# Minibinder variants against methylmalonyl-CoA epimerase

Target, methylmalonyl-CoA epimerase: MKIVKIDHIGIAVRALDEIDPALRELLAASGVPHEEVVEDQGVKTTSYRAGESGLEFLETLDEENGPVAKYLAKRGPGLHHVCLRVDDLEETLAHLKERGVQLIDEKPRLGAGGCRIAFIHPRSAGGILIELSAPAS

Starting binder: SKLTKRIAKLIKKAKSNVNITIIFLLFLEFLVEKAKKGEKMSKEDKKLEKAIDKKLKEYKDPFSFSMKQ

This is the structural model for those sequences.
Amino acid sequence: MKIVKIDHIGIAVRALDEIDPALRELLAASGVPHEEVVEDQGVKTTSYRAGESGLEFLETLDEENGPVAKYLAKRGPGLHHVCLRVDDLEETLAHLKERGVQLIDEKPRLGAGGCRIAFIHPRSAGGILIELSAPAS
Amino acid sequence: SKLTKRIAKLIKKAKSNVNITIIFLLFLEFLVEKAKKGEKMSKEDKKLEKAIDKKLKEYKDPFSFSMKQ
């Protein structure tokens, strides 16, 4: 099993206008951001390219009950998760489970763009929510 | 370099954890790209690193995670 790259870093914000205008211009120099609404999570994402990685901004659409709303209420704006691309998701999960790592997802599930994903519990990752991803089969 | 000067201006004016975090991550990506090319940090890069580090210390560590238990 091998980490291929950091796929993206997710940052929770109350609104995109929290990003300083000059900084937004710098981010946009790498291309038009990709916007996506994740309806079942009540989240809007705005993703900018930063080399081979991405910066993914998470805005809540569900102020009362959404996972990003809960994150913002408890911790304020900031780092929400890190997504790591792996070469073999099933092998990686089996290896982590054998080593006693707590998994939120013991089996891959469907993520954005048809990719396969699984989450490591923050307790086993120093308080960081880590997402593992692999391309669609 | 033009990118380093732009980042330097941005970090000087940044006043929130979100903006300091973004600037830090962009600087890290810049350094990773230099390392891939076999390039070392210039004096300008090191000066910028110090400026970013100073901001991180001034505005609560943006990567401060609760590691309790």

All structures and binding effects described here are computed predictions, and none has been tested by experiment.

## Step 1: M67V

Met67, in the binder's C-terminal loop, rests against target Gly126. Shortening it to valine is predicted to be neutral. Val67 makes no lasting contact, which suggests that the methionine contributes little. The starting design remains the reference, the best design so far, on which each mutation is made.

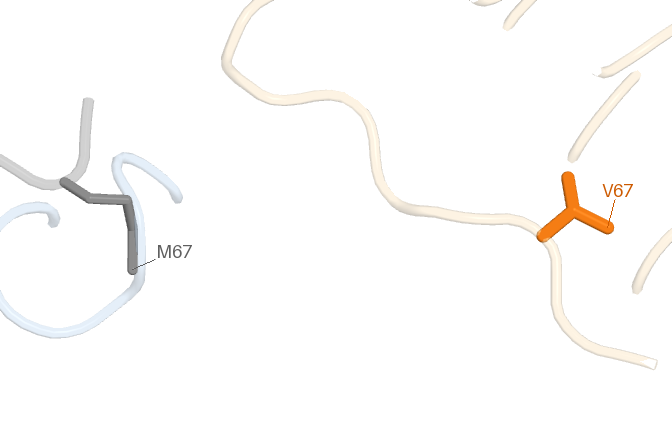
M67V, with the old binder laid onto the new pose, the old side chain gray and the new one orange; target residues, blue in close-ups, are too distant to appear here. Only one of the repeated predictions is pictured each time, with dashes for its possible hydrogen bonds; the text goes by what most predictions agree on, which may be fewer bonds.

## Step 2: E29N

Glu29 on binder helix 2 lies against target Ala50 and Gly51. Asparagine here is predicted to weaken binding and is not kept. The model cannot place this variant reliably, so it is only a guess that the shorter side chain fails to reach these residues.

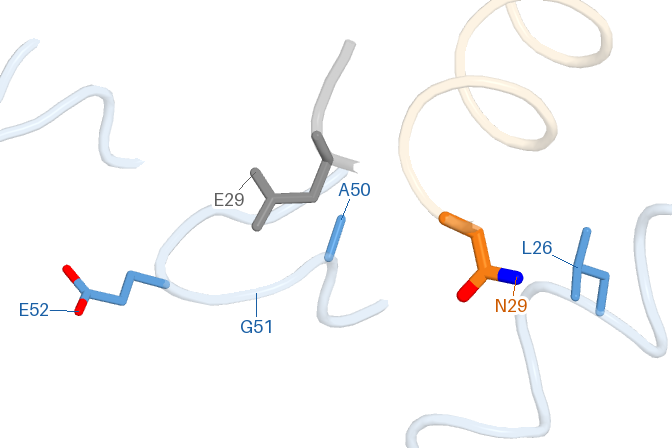
E29N laid onto the earlier design's pose, near target Ala50, Gly51 and Glu52.

## Step 3: I7L

Ile7 on binder helix 1 only grazes target Leu26. Its isomer leucine outperforms it in silico, and I7L enters the reference. Leu7 brushes both Leu23 and Leu26 of the target, while binder Asn19 loses a hydrogen bond to target Asp20. Leucine's greater helix propensity may help, since these light contacts hardly explain the gain.

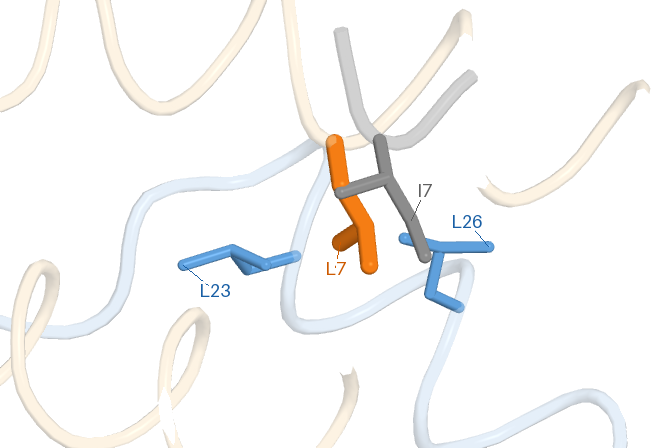
I7L beside target Leu23 and Leu26.

## Step 4: K68F

Binder Lys68, a loop residue with no stable partner on the target, becomes phenylalanine. Predicted binding is about the same, and the reference stands. The pose shifts and Phe68 meets target Leu129, but a contact so near the chain's end may be too mobile to matter.

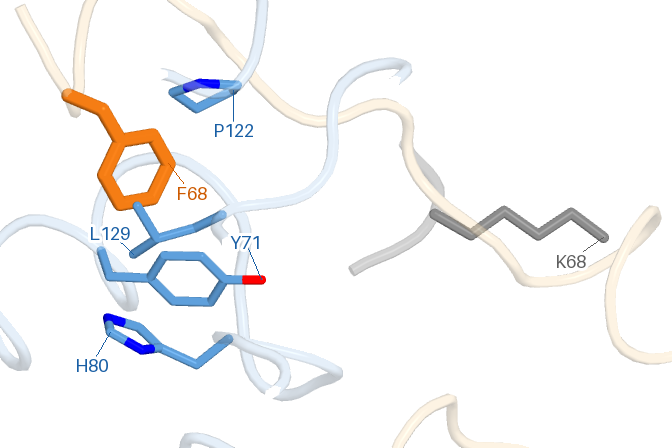
K68F, with the old binder laid onto the new pose, near target Tyr71, His80, Pro122 and Leu129.

## Step 5: I23Q

Ile23 on binder helix 2 sits against target Leu23. With glutamine in its place, the design is far less likely to bind, by the model, and is dropped. No dependable pose emerges. A polar amide is probably a poor partner for the target's leucine.

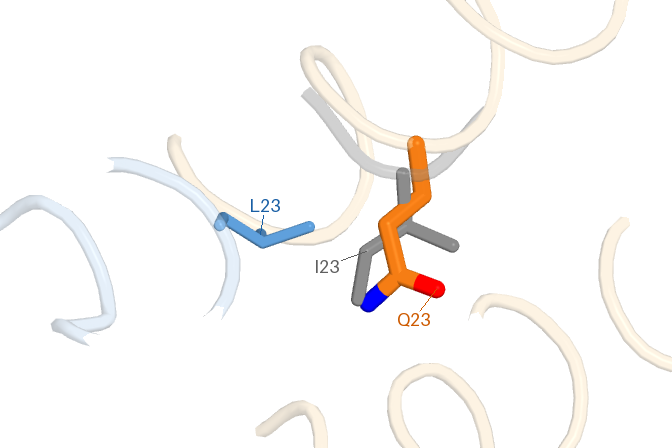
I23Q next to target Leu23.

## Step 6: I23Y

The same binder isoleucine, in contact with target Leu23, now becomes tyrosine. This mutation is predicted to be strongly deleterious, so Ile23 stays. The pose is again uncertain. Taken with glutamine, the result suggests that the position needs a side chain that is both compact and nonpolar.

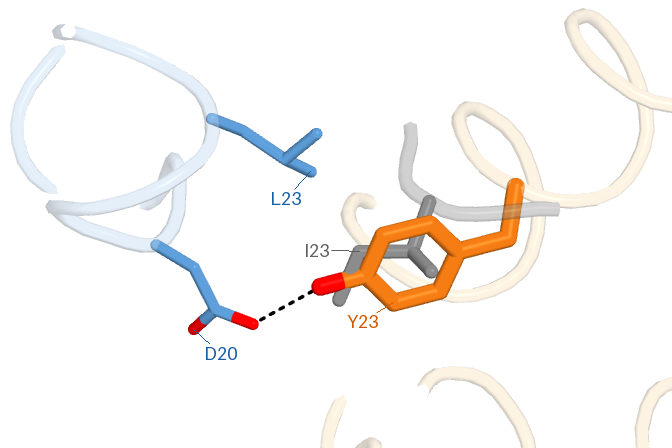
I23Y near target Asp20 and Leu23.

## Step 7: L28H

Leu28 on binder helix 2 has no consistent contact with the target. Histidine is predicted to strengthen binding greatly, and L28H joins the reference.

His28 lies against target Ile6, and the binder settles into a different pose. Binder Asn17 now touches target Gly78 and hydrogen-bonds to the backbone of target Leu79. Binder Thr21 reaches target Ile11, while binder Asn19 leaves target Ile19. The benefit probably reflects this reseating of helix 2 along the target's strands as well as the histidine's own contact.

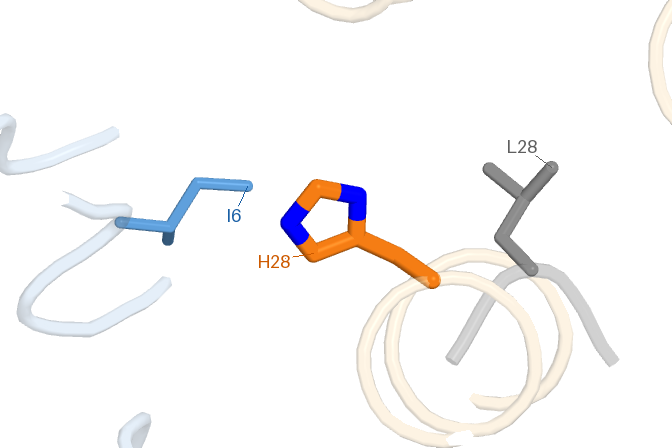
L28H beside target Ile6.

## Step 8: L3W and L7E

On binder helix 1, Leu3 contacts target Leu26, and Leu7 skims target Leu23 and Leu26. Changing them to tryptophan and glutamate is predicted to destabilize the complex, and neither is kept. Neither new residue holds a contact, and binder Arg6 loses both its salt bridge to target Glu25 and its packing against target Leu26. Bulk, or charge beside a nonpolar patch, could be responsible, but the two cannot be separated here.

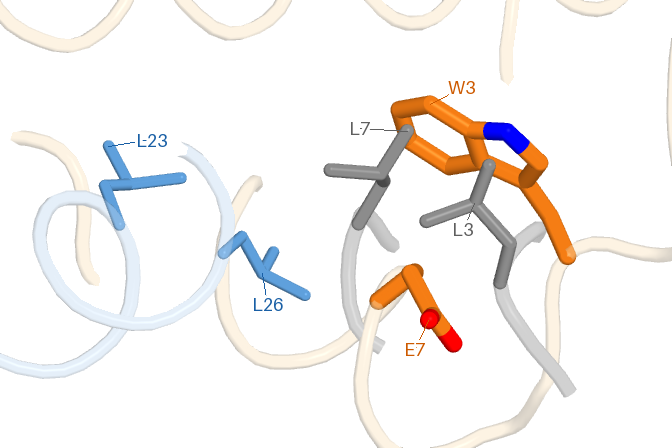
L3W and L7E near target Leu23 and Leu26.

## Step 9: V18G

Val18, early in binder helix 2, nestles among target Ile11, Val13 and Pro77. The glycine variant underperforms by a wide margin in silico and is set aside. Gly18 comes only faintly into contact with target Ile11 and Gly78, the pose moves, and binder Asn19 loses its hydrogen bond to the backbone of target Glu18. Removing the side chain likely leaves a hydrophobic gap and loosens the helix.

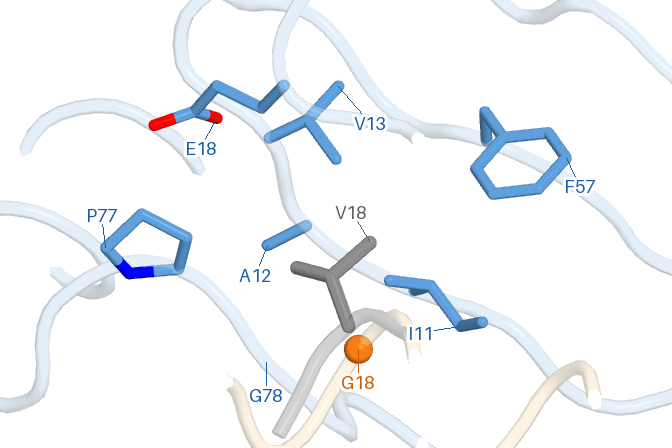
V18G among target Ile11, Val13, Pro77 and Gly78.

## Step 10: L7T and I22W

Binder Leu7 lightly touches target Leu23 and Leu26, while Ile22 on helix 2 fills a pocket of target Ile19, Leu23, Leu27, Leu55 and Phe57. Threonine at 7 with tryptophan at 22 is predicted to weaken binding sharply, and the reference is unchanged. The model finds no convincing pose. Tryptophan may overfill the pocket, although threonine could share the blame.

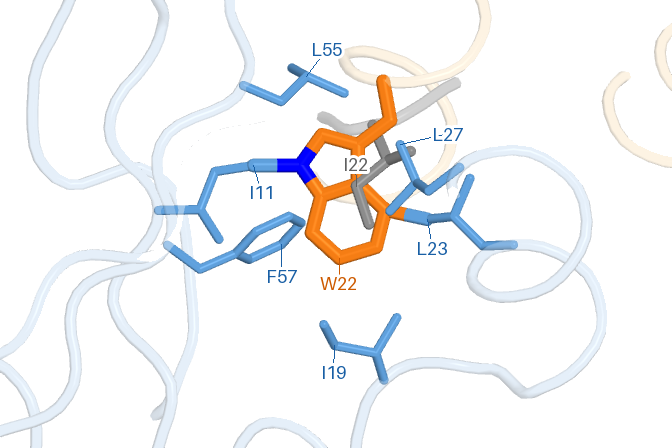
I22W among target Ile19, Leu23, Leu27, Leu55 and Phe57.

## Step 11: N17E

Asn17 on binder helix 2 touches target Gly78 and hydrogen-bonds to the backbone of target Leu79. Glutamate performs about equally in silico and is not carried forward. Glu17 preserves both interactions and adds packing against Leu79. Either side chain can accept a hydrogen bond, which may make them interchangeable here.

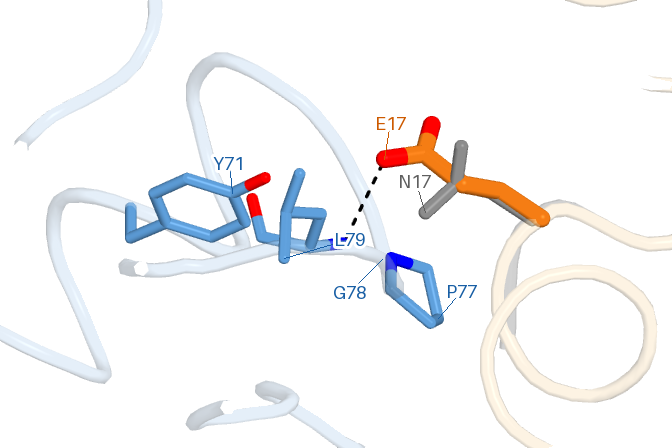
N17E beside target Gly78 and Leu79.

## Step 12: D61I and F63I

In the binder's loop, Asp61 has no persistent contact, and Phe63 leans on target Leu79 and Ile128. Isoleucine at both positions is predicted to stabilize the complex, and this variant becomes the reference.

Both isoleucines, along with binder Thr21, now meet target Leu79, although binder Glu29 loses a hydrogen bond to target Ser53. A fuller hydrophobic cluster around Leu79 plausibly explains the gain, but neither mutation can be credited alone.

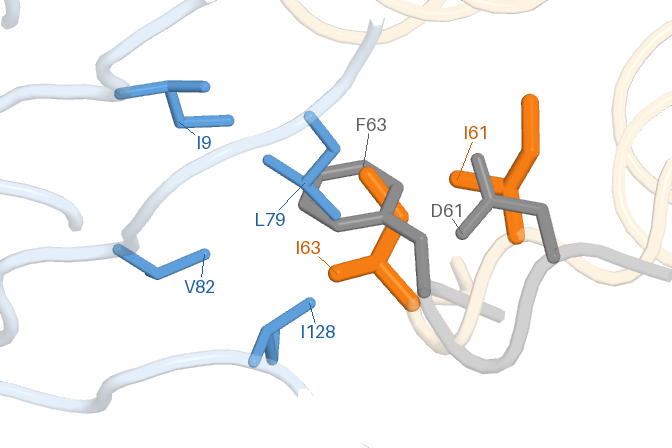
D61I and F63I near target Ile9, Leu79, Val82 and Ile128.

## Step 13: I22L

Binder Ile22, in the pocket of target Ile19, Leu23, Leu27, Leu55 and Phe57, becomes leucine. By the model, this variant is less likely to bind, so it is discarded. Leu22 misses target Ile19 and Phe57, and binder Leu25 parts from target Ser53. Binder Phe24 gains a contact with target Ile6 and binder Glu29 regains its bond to Ser53, apparently without compensating. As the volume is unchanged, the pocket seems sensitive to branching.

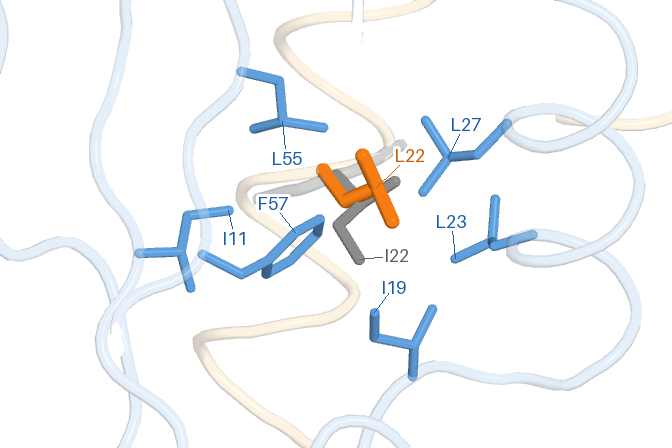
I22L surrounded by target Ile19, Leu23, Leu27, Leu55 and Phe57.

## Step 14: R6Y and L26M

Binder Arg6 on helix 1 and binder Leu26 on helix 2 both contact the target's Leu26. Replacing them with tyrosine and methionine is predicted to be neutral, leaving the reference as it is. Both new residues keep that contact, while binder Leu3 loses it. Binder Lys13 loses its salt bridge to target Asp20, but binder Glu29 also escapes the like charge of target Glu52, so the changes may cancel.

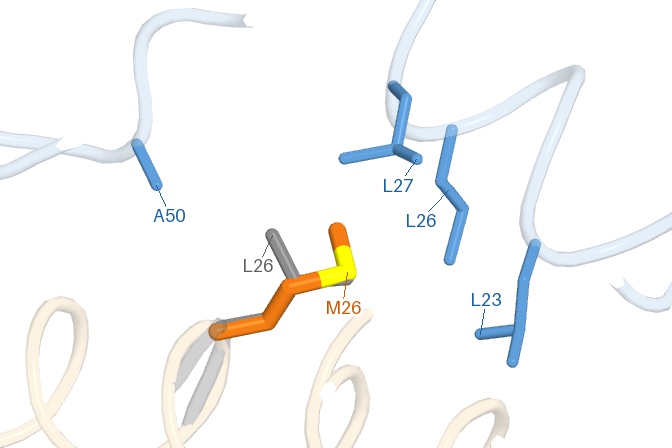
L26M near target Leu23, Leu26, Leu27 and Ala50.

## Step 15: N17W

Binder Asn17, which lies on target Gly78 and bonds to the backbone of target Leu79, becomes tryptophan. The mutation is predicted to be highly deleterious and is not adopted. Trp17 touches both residues but lacks the hydrogen bond, and binder Thr21 and Ile61 lose contact with Leu79. The large ring probably disrupts that cluster while giving up a bond that asparagine and glutamate both make.

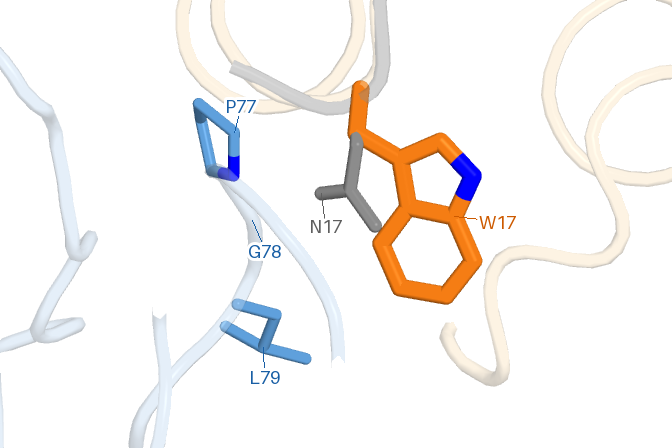
N17W beside target Pro77, Gly78 and Leu79.

## Step 16: I22F

Phenylalanine replaces binder Ile22 in its pocket of target Ile19, Leu23, Leu27, Leu55 and Phe57. This is predicted to destabilize the complex severely, and isoleucine stays. Phe22 reaches all the same residues, but binder Glu29 leaves target Gly51 while bonding to target Ser53, and binder Pro62 leaves target Gly126. The pocket contacts do not explain the loss; the rigid ring may disturb the binder's seating.

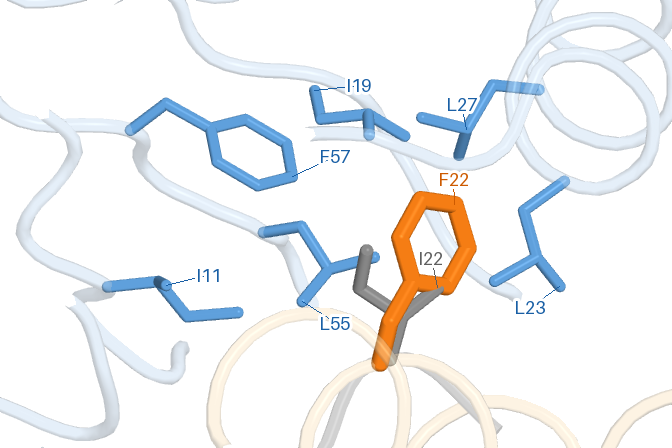
I22F among target Ile19, Leu23, Leu27, Leu55 and Phe57.

## Step 17: I63L

Ile63 in the binder's loop rests on target Leu79. Leucine leaves predicted binding essentially unchanged, and the reference keeps isoleucine. Leu63 makes the same contact, suggesting that branching matters less here than at binder position 22.

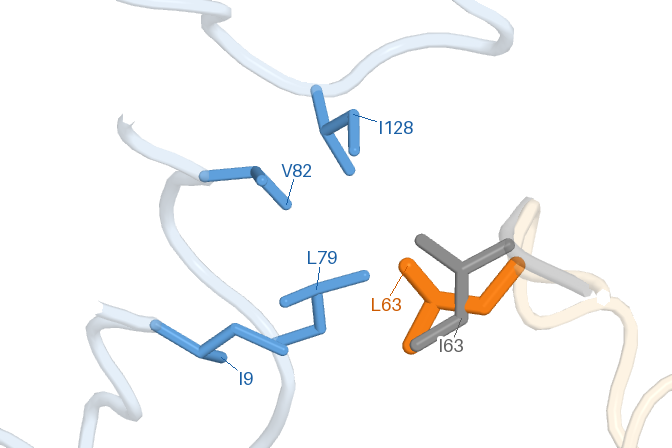
I63L near target Ile9, Leu79, Val82 and Ile128.

## Step 18: I22Y and M67T

Binder Ile22 occupies its hydrophobic pocket, and binder Met67 now just grazes target Ile6. With tyrosine and threonine in their places, the design greatly underperforms in silico and is not kept. Tyr22 hydrogen-bonds to the backbone of target Leu23 and Leu27 but loses target Phe57, and Thr67 has no regular partner. The salt bridge from binder Lys13 to target Asp20 also disappears. Given the earlier results at both positions, tyrosine is the likelier cause, though it is not tested alone.

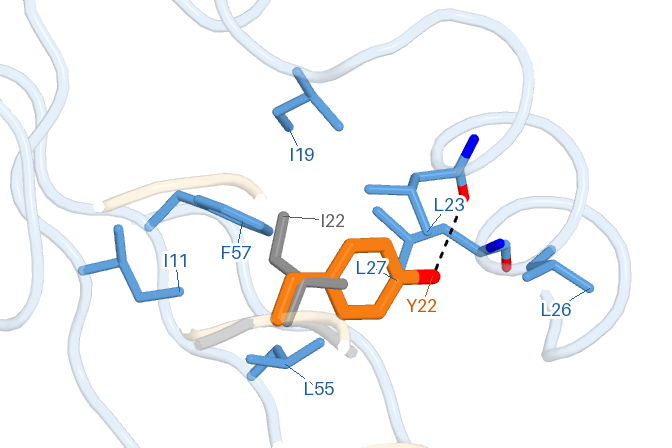
I22Y among target Ile19, Leu23, Leu27, Leu55 and Phe57.

## Final design and what the target favors

The best design is the reference from step 12, carrying I7L, L28H, D61I and F63I. By the model, it is far more likely to bind than the starting design, and its interface is predicted with confidence.

Final binder: SKLTKRLAKLIKKAKSNVNITIIFLLFHEFLVEKAKKGEKMSKEDKKLEKAIDKKLKEYKIPISFSMKQ

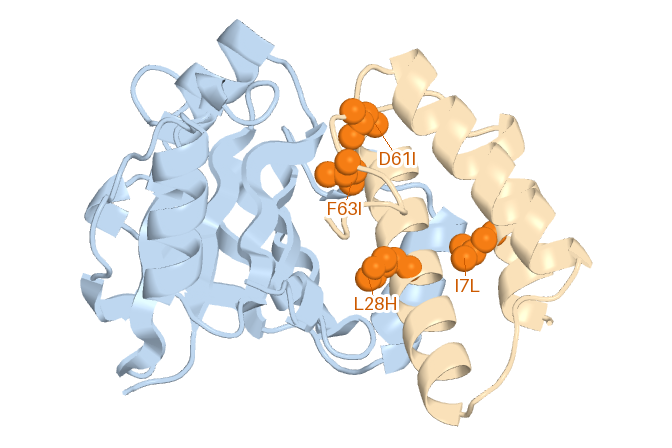
The whole final complex, with the target pale blue, the binder pale orange and the side chains that differ from the start as orange spheres.

The predictions favor an interface carried by binder helix 2, with compact, branched hydrophobic side chains at its center: Val18 against target Ile11, Val13 and Pro77, Ile22 in the pocket reaching target Phe57, and Ile23 against target Leu23. Around that core, they favor polar residues that bond to the target's backbone: asparagine or glutamate at 17, Asn19, and glutamate rather than asparagine at 29. Histidine at 28, against target Ile6, gives the largest predicted gain.

Away from helix 2, the model prefers leucine at binder position 7, beside target Leu23 and Leu26, and aliphatic residues at 61 and 63 around target Leu79. Binder positions 67 and 68 appear tolerant. The predictions argue against aromatic rings or even leucine at 22, glutamine or tyrosine at 23, glycine at 18, tryptophan at 17, and tryptophan at 3 combined with glutamate at 7.